# Recognizing a mixed surface on a Glycomyces ASCH domain

A surface that interleaves aromatic rings, charged side chains and exposed backbone poses a chemical problem: a partner must cover the nonpolar patches without stranding the polar groups between them. A 68-residue minibinder faced such a site on an ASCH domain-containing protein from Glycomyces.

Target sequence: MRAFTVRPPWPDLIARGGKTIENRVRRTNYTGPVAVHAGKTLAVAEWEWARKTFGPILIPRKDNLVLGAVVAVADLVDCHAAGWPSACNTAACKSWGEMGGDIWHWVLADVRPLAEPVPARGQLGLWTPDPDLTAAIEAALDCKE

Starting binder: QKILLVIKKVEFFELPDGTIYRVLLTPNGKLIAFVYDPKRKKKRFRPINESDLPPDIMREAYEKLFKQ

In silico complex, binder last:
């Protein structure tokens, strides 16, 4: 299992809003399970825009945002270069993907929100949760099922 | 914990000068607009207000996003 850190409020869109494209400056060859980690830092202007745009059900009040925790698990299934016109013609890439030669689309599938967030420190890029964190994430998934 | 698909449809509008507008339709009928300016170094869509769309682009967006 790998993980990647996302700045709030964007994890809520990934976990519950169908945002299955992550725009990164680095490509990856990894495919398999990934944890979606909500970072500890909130950009207030981004939160304001997202809440106005997507509504309060999906984007909670600032004091209810999950910070510094894993909020979902997904499968990382593809990584391809962004471009115009896009080689990826999916609704997800069209809706959420950036364009430009220095961006890679990380494609997520089978997003499973955790009922309870799992507290964790974030790291840059695609990182590996330690065994204790991995076990806690897996337990949070099994508790839902 | 249901997944709420917040984007119903997407359309792109490319101008002769290379400017691209991305317009998203939410299930609630709201339009979300972005612009890519080819003259800028940063190759990213930038969010804009619906009122910042050129009138002909707004009309085409309404026709394509709501008439299907």
């Amino acid at each position: 299992m790998r993980a990647f850190t996302v700045r709030p409020p964007w994890p809520d869109l990934i976990a519950r809003g169908g945002k299955t494209i992550e725009n990164r400056v680095r490509r990856t060859n990894y495919t398999g399970p990934v944890a979606v980690h909500a970072g500890k830092t909130l950009a207030v202007a981004e939160w304001e825009w997202a809440r106005k745009t997507f509504g309060p059900i999906l984007i909670p009040r600032k004091d209810n945002l999950v910070l510094g925790a894993v909020v979902a698990v997904a499968d990382l299934v593809d990584c391809h270069a962004a471009g115009w016109p896009s080689a990826c013609n999916t609704a997800a890439c069209k809706s959420w993907g950036e364009m430009g030669g220095d961006i890679w689309h990380w494609v997520l599938a089978d997003v499973r929100p955790l009922a309870e967030p799992v507290p964790a420190r974030g790291q840059l890029g695609l990182w590996t949760p330690d065994p204790d964190l991995t076990a806690a994430i897996e337990a949070a998934l099994d508790c839902k099922e | 914990q249901k997944i709420l698909l917040v984007i119903k449809k997407v359309e792109f509008f490319e101008l002769p000068d290379g400017t691209i507008y991305r317009v998203l339709l939410t299930p609630n009928g709201k339009l979300i607009a972005f612009v890519y300016d080819p003259k800028r170094k940063k190759k990213r869509f930038r969010p804009i207000n619906e009122s910042d769309l050129p009138p002909d682009i707004m009309r085409e967006a309404y026709e394509k996003l709501f008439k299907q």

The binder's N-terminal loop ran along target Arg16 and Gly17, while three strands and a later loop covered target Trp49, Phe54, Trp84 and the stretch from Lys94 to Gly100. All structures and mutational effects were inferred by computational prediction, and none was measured. Each mutant was made from, and compared with, the incumbent, the best design up to that point. Mutations always refer to the binder.

## The sheet and its flanking loops

F12L+T26V+F34L increased predicted affinity and became the incumbent. On the first strand, Leu12 kept the contact with target Lys94 but gave up Trp84, and on the third, Leu34 only grazed target Trp49. Between them, Val26 reached target Phe54, which threonine had not steadily touched. Replacing a hydroxyl with a methyl beside that ring may have helped, though no mutation was isolated.

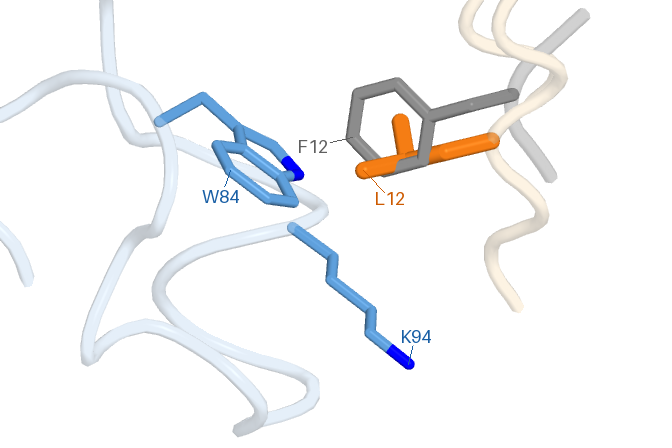
F12L beside target Trp84 and Lys94, with the old side chain gray, the new one orange and target residues blue. Throughout, dashed lines are the polar contacts of just the one model drawn; only those that persist from model to model count as bonds in the text.

I7F+K30Q+F45H was predicted to bind far more weakly. No reliable pose emerged. In the incumbent, binder Ile7 had rested on target Ser95 and Trp96, Lys30 had hydrogen-bonded to the target's Lys52 backbone, and Phe45 had covered target Met99. A bulky ring at 7 or a more polar one at 45 could have spoiled the fit.

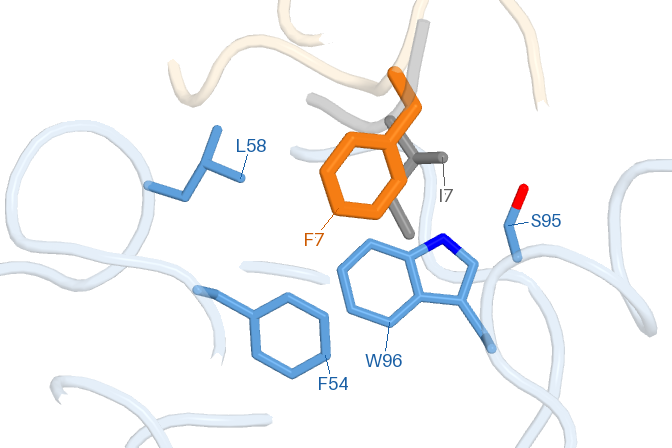
I7F with target Phe54, Leu58, Ser95 and Trp96.

Q1K+L34I+P47S also underperformed badly in silico, leaving the placement uncertain. Binder Gln1 and Leu34 had made only marginal contacts, whereas Pro47 had lain against target Trp49. Serine plausibly sacrificed both that nonpolar contact and proline's restraint on the loop.

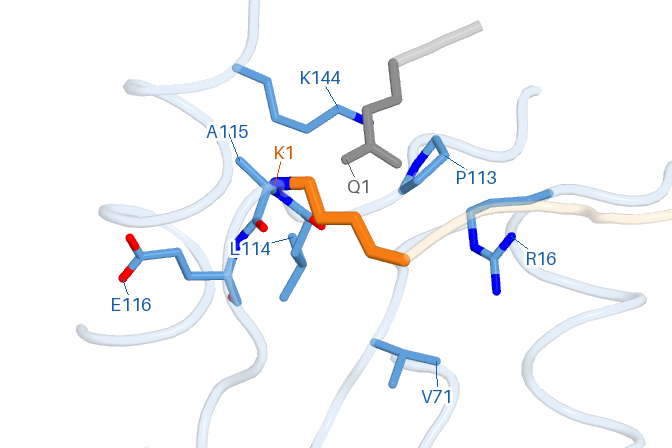
Q1K overlaid on the earlier pose, near target Arg16, Pro113 and Glu116.

With Q1M+R22Y+R44E, predicted affinity fell steeply. No dependable complex was modelled. Arg22, on the binder's second strand, had hydrogen-bonded to the backbone of target Lys94 and Gly97, a bridge that tyrosine could hardly reproduce. Binder position 44 also turned negative beside target Glu98.

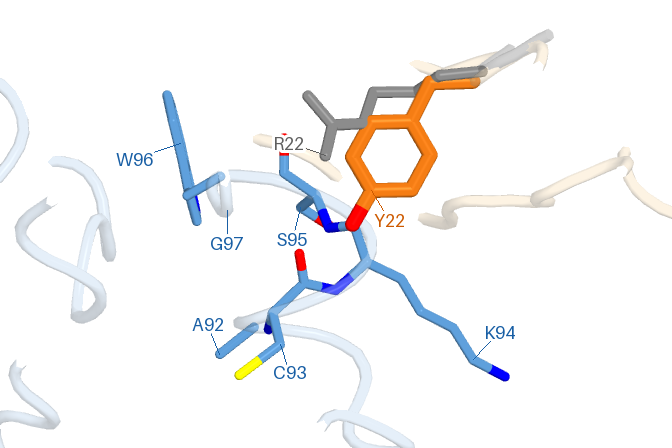
R22Y overlaid on the earlier pose, beside target Lys94, Ser95 and Gly97.

V6A+I7V+R44K+I57V was computed to be favorable and was carried forward. Binder Ala6 kept its backbone hydrogen bond to target Gly17 and its contacts with Phe54 and Trp96, while target Leu58 now met binder Leu4 instead. Val7 and Lys44 preserved their predecessors' contacts, and the binder's helical Val57 had no steady target partner. Smaller side chains may have let the N-terminal loop seat better.

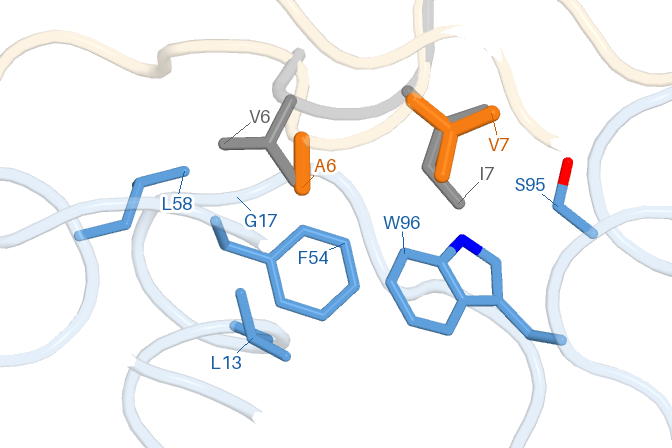
V6A and I7V among target Gly17, Phe54, Leu58, Ser95 and Trp96.

V10S+E14V+P47S was predicted to destabilize the complex severely. Its pose could not be settled. Binder Val10 had nestled against the target helix at Ala91, Lys94 and Ser95, and Pro47 against target Trp49, so two nonpolar contacts were exchanged for small hydroxyl groups. Binder Glu14 had had no steady partner.

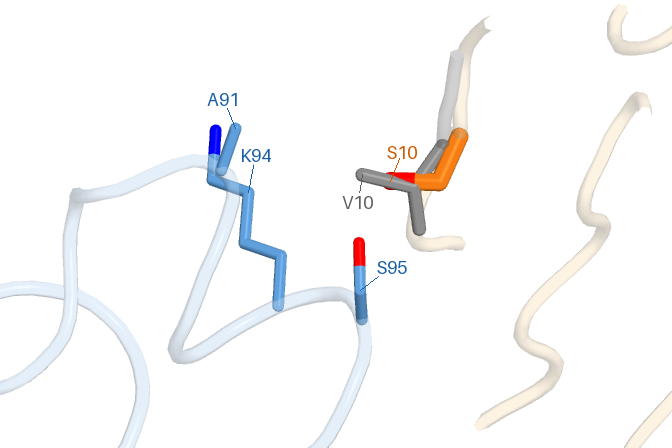
V10S overlaid on the earlier pose, facing target Ala91, Lys94 and Ser95.

## The N-terminal loop and the polar backbone

L4I+I20A+F45M sharply decreased predicted affinity. The binder shifted, and its backbone hydrogen bonds from position 4 to target Arg16 and from 45 to target Glu98 both disappeared. Ile4 moved toward target Asp12 and Pro60, Met45 barely reached target Met99, and Ala20 remained out of contact. Branching next to the backbone at 4 may have disturbed the loop's alignment.

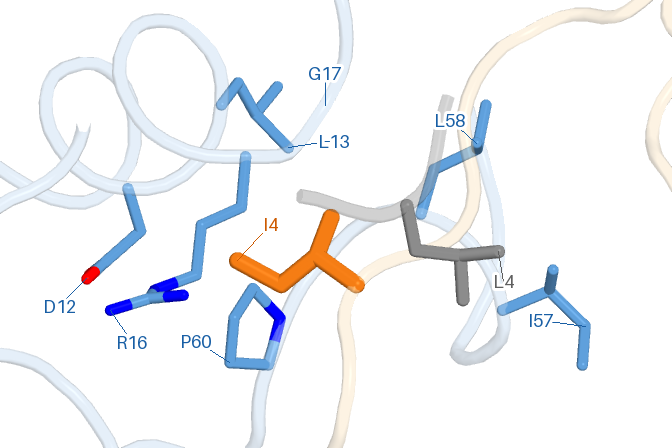
L4I with the old binder overlaid on the new pose, near target Asp12, Arg16, Leu58 and Pro60.

L5Y+V7Q+I20M+V26L was computed to be highly unfavorable. The binder had no well-defined placement. Its Leu5 and Ile20 had contributed little direct contact, but Val7 had touched target Trp96 and Val26 target Phe54. A polar amide at 7 and a longer chain at 26 may have suited those rings poorly.

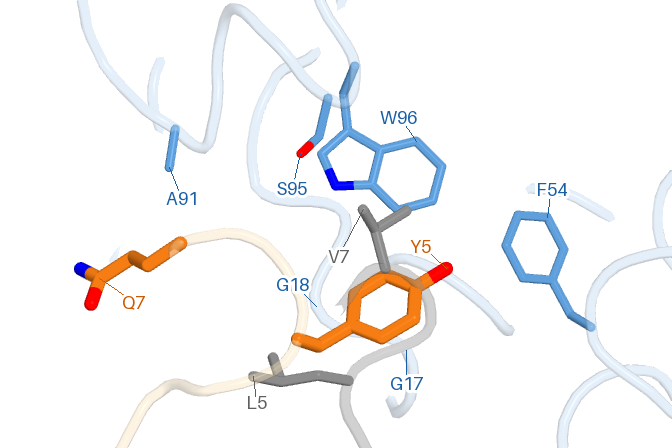
L5Y and V7Q near target Gly17, Gly18, Ser95 and Trp96.

Much weaker binding was predicted for L4N+L12M+R22E+P47L. All four positions had touched the target, and no credible pose remained. Glutamate at binder position 22 could not donate arginine's hydrogen bonds and would offer negative charge to backbone carbonyls, a likely liability among several.

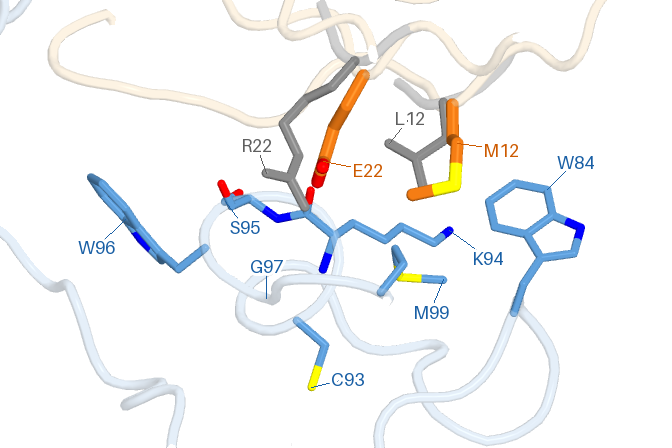
R22E and L12M overlaid on the earlier pose, near target Trp84, Lys94 and Gly97.

L4V+L12N+K44E likewise underperformed by a wide margin in silico, without a trustworthy pose. It shortened the side chain that had reached target Leu58, made the contact with target Lys94 polar, and again set an acid beside target Glu98. Charge repulsion was one possible cause.

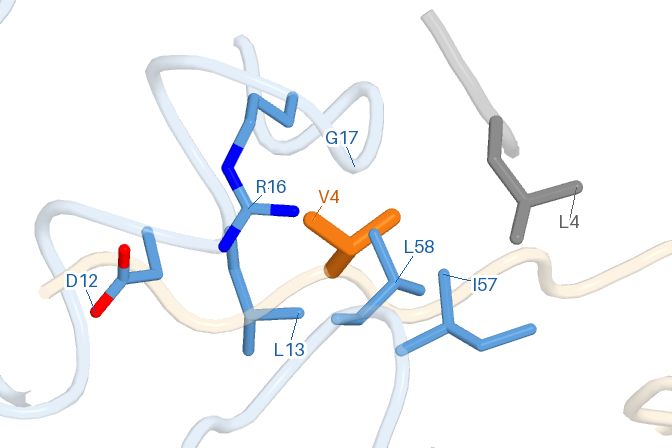
L4V overlaid on the earlier pose, near target Arg16, Gly17 and Leu58.

For L4V+A6G+K30Y, predicted affinity dropped greatly. The pose moved, and binder Val4 and Gly6 lost their backbone hydrogen bonds to target Arg16 and Gly17. Tyr30 did not replace lysine's bond to the target's Lys52 backbone. Glycine's flexibility and missing methyl may have loosened the loop, and new sheet contacts with target Phe54 did not compensate.

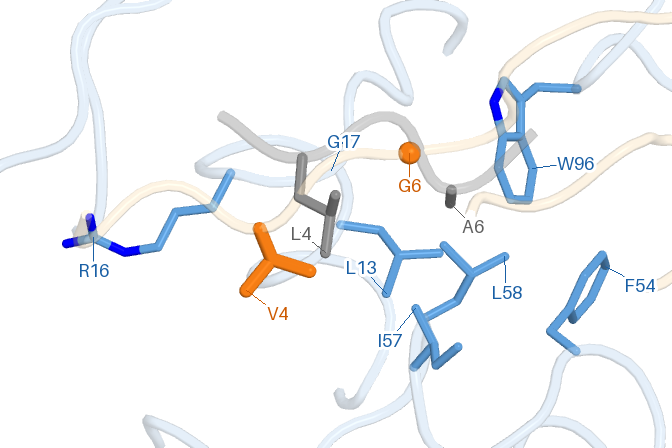
A6G and L4V near target Arg16, Gly17, Phe54 and Trp96.

L4E+A6R+I20V was predicted to bind more weakly. Both N-terminal backbone hydrogen bonds survived, but binder Glu4 left target Leu58, and Arg6 traded target Trp96 for Leu13 and Leu58. Val20 gained target Met99. The deficit may have reflected the cost of putting charges on a largely nonpolar patch.

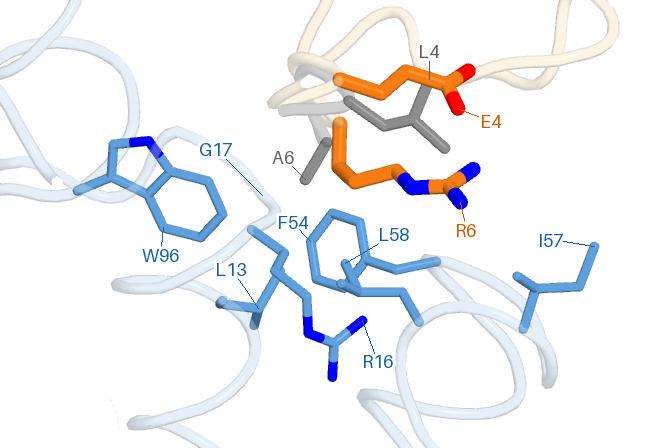
A6R and L4E near target Leu13, Arg16, Gly17 and Leu58.

I3P+E14R+I20V left predicted affinity essentially unchanged, and the incumbent stayed. Binder Pro3 lacked isoleucine's contacts with target Arg16 and Pro113, while Arg14 reached target Trp84 and Val20 touched target Met99. Either gains offset losses, or these peripheral contacts mattered little.

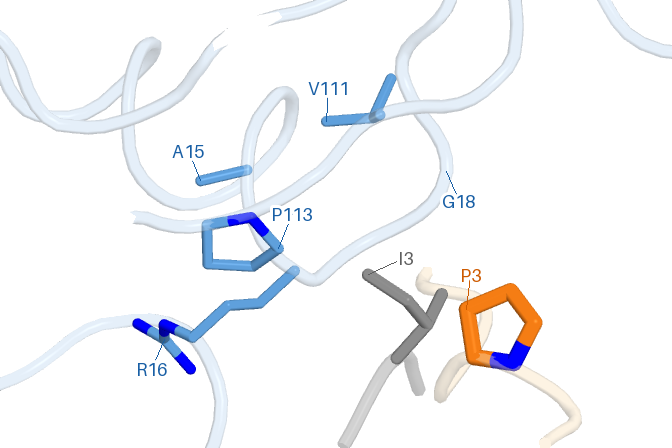
I3P near target Arg16 and Pro113.

L4K+E14P+R22P+F45M was predicted to destabilize the complex strongly. No convincing pose was found. Proline lacks the amide hydrogen used in strand pairing, so placing it in two binder strands may have damaged the sheet, besides removing Arg22's bonds to the target backbone.

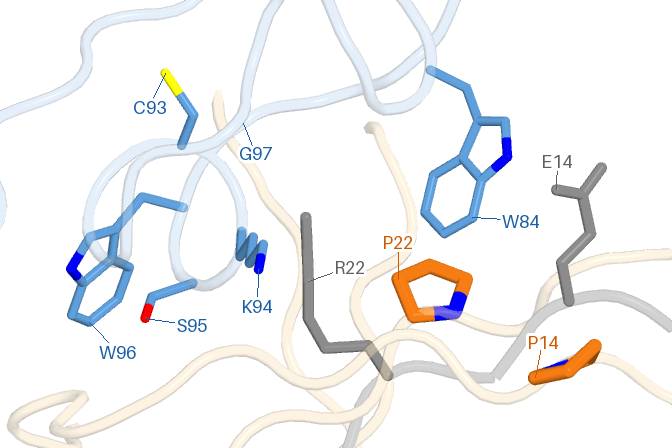
R22P and E14P overlaid on the earlier pose, near target Trp84, Lys94 and Gly97.

L4F+V10L+E14N+R22Y proved very unfavorable in the calculations and could not be placed with confidence. It enlarged the side chains facing target Leu58 and Ala91 and once more removed binder Arg22. Crowding and lost hydrogen bonds were both plausible explanations.

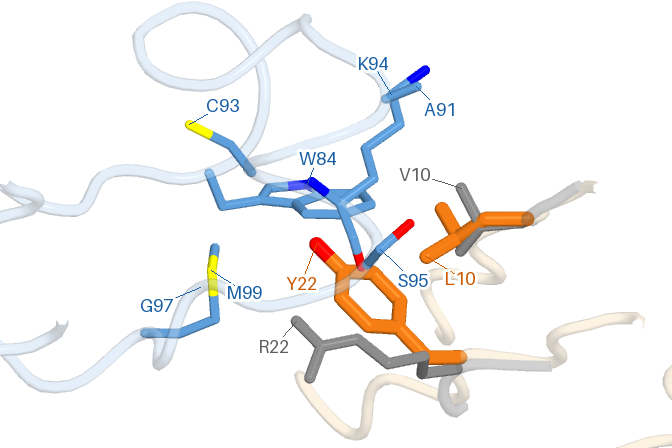
R22Y and V10L overlaid on the earlier pose, near target Ala91, Lys94, Ser95 and Gly97.

## Around the target's aromatic rings

E14Q+P27H+I32A outperformed the incumbent in silico and replaced it. Binder Gln14 settled against target Trp84, and His27 formed a hydrogen bond to the target's Phe54 backbone, which proline could not donate. Ala32 withdrew from target Trp49 and barely brushed Thr53, which binder Val26 now contacted. The new bond and a less crowded sheet could both have contributed.

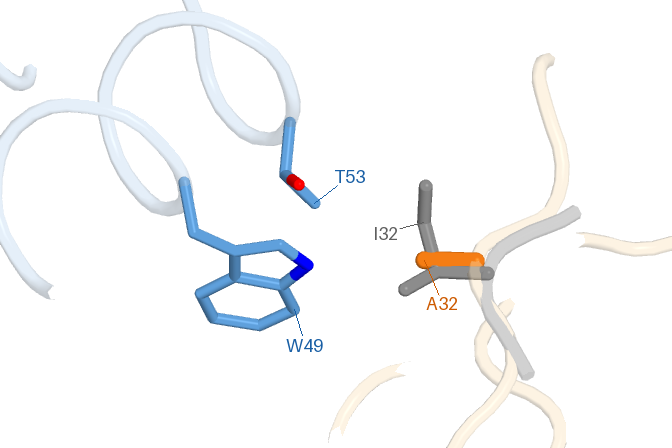
I32A opposite target Trp49 and Thr53.

V7L+L34F+F45Y decreased predicted affinity. The three larger side chains kept their respective target partners, Trp96, Trp49 and Met99, and binder Lys43 even gained a salt bridge to target Glu46. A few contacts elsewhere lapsed, including binder Arg22's with target Ser95, but the contacts did not clearly explain the decline.

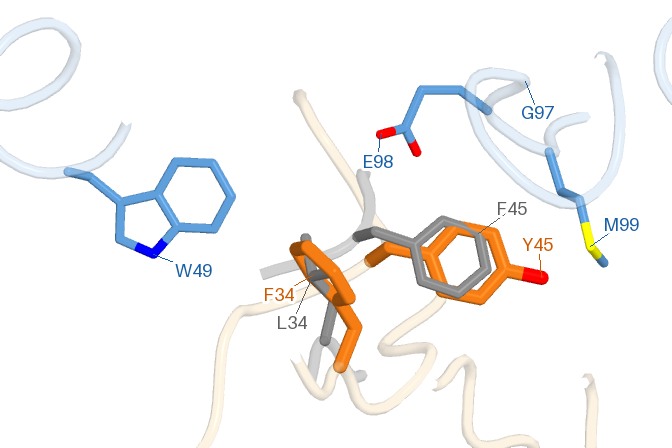
F45Y and L34F near target Trp49, Glu98 and Met99.

L24A+L34T+K43Y+F45R was predicted to bind much more weakly. Binder Ala24 and Thr34 no longer reached target Ser95 and Trp49. Arg45 touched target Glu98 but lost the backbone hydrogen bond to it and the contact with Met99. Tyr43's new contact with target Gly100 apparently fell well short of repaying the lost coverage.

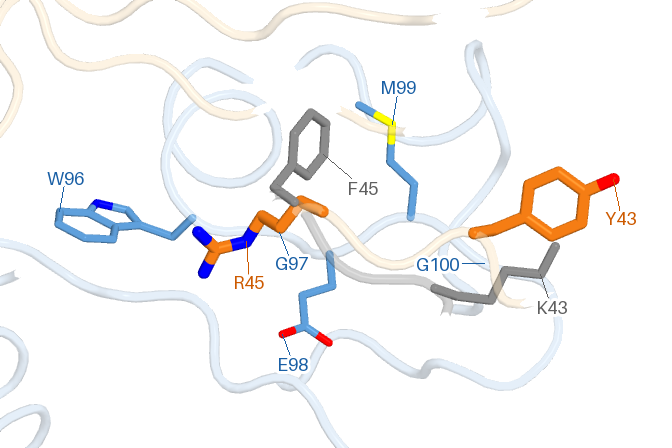
F45R and K43Y beside target Glu98, Met99 and Gly100.

I3M+L12G+H27L underperformed heavily in silico. Binder Met3 exchanged target Pro113 for Gly18 and Val111, Gly12 abandoned target Trp84 and Lys94, and Leu27 lost the hydrogen bond to target Phe54. Binder Ala6, Val10 and Gln14 also shed contacts, suggesting that the disturbance spread beyond the mutated sites.

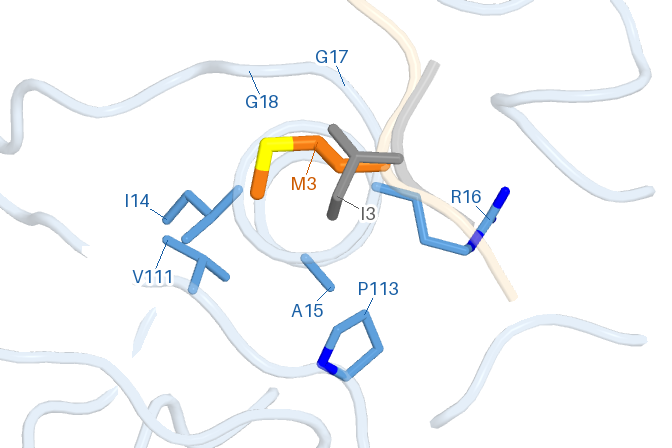
I3M near target Arg16, Gly18, Val111 and Pro113.

## What the site asked of a binder

The best design combined F12L+T26V+F34L, V6A+I7V+R44K+I57V and E14Q+P27H+I32A. It was predicted to bind far more tightly than the starting binder, with a confidently modelled interface.

Final binder: QKILLAVKKVELFQLPDGTIYRVLLVHNGKLAALVYDPKRKKKKFRPINESDLPPDVMREAYEKLFKQ

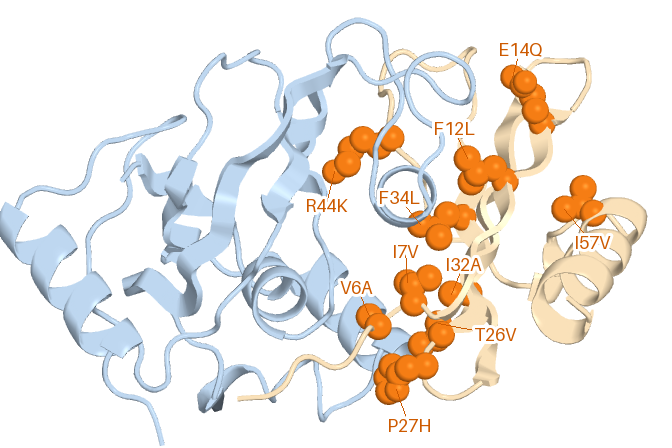
The whole final complex, with the target pale blue, the binder pale orange and side chains that differ from the start as orange spheres.

Because mutations came in groups, each preference remained an inference. The predictions favored hydrogen bonds to the target's backbone: from the binder's main chain at Leu4, Ala6 and Phe45 to target Arg16, Gly17 and Glu98, from binder Arg22 to target Lys94 and Gly97, and from binder His27 to target Phe54.

Around these bonds, the predictions favored modest nonpolar side chains on the binder: Leu4 against target Leu58, Ala6 and Val7 at Trp96, Val10 and Leu12 along Lys94, Leu24 at Ser95, Val26 at Phe54, and Leu34 and Pro47 at Trp49. Binder Phe45 suited target Met99, neutral Gln14 suited target Trp84, and a positive charge at binder position 44 suited the neighboring target acids, Glu46 and Glu98.

The changes to avoid, on this computed evidence, were replacing binder Leu4, Arg22, Phe45 or Pro47, introducing glycine at 6 or 12, putting proline in the strands, and placing an acid at 44.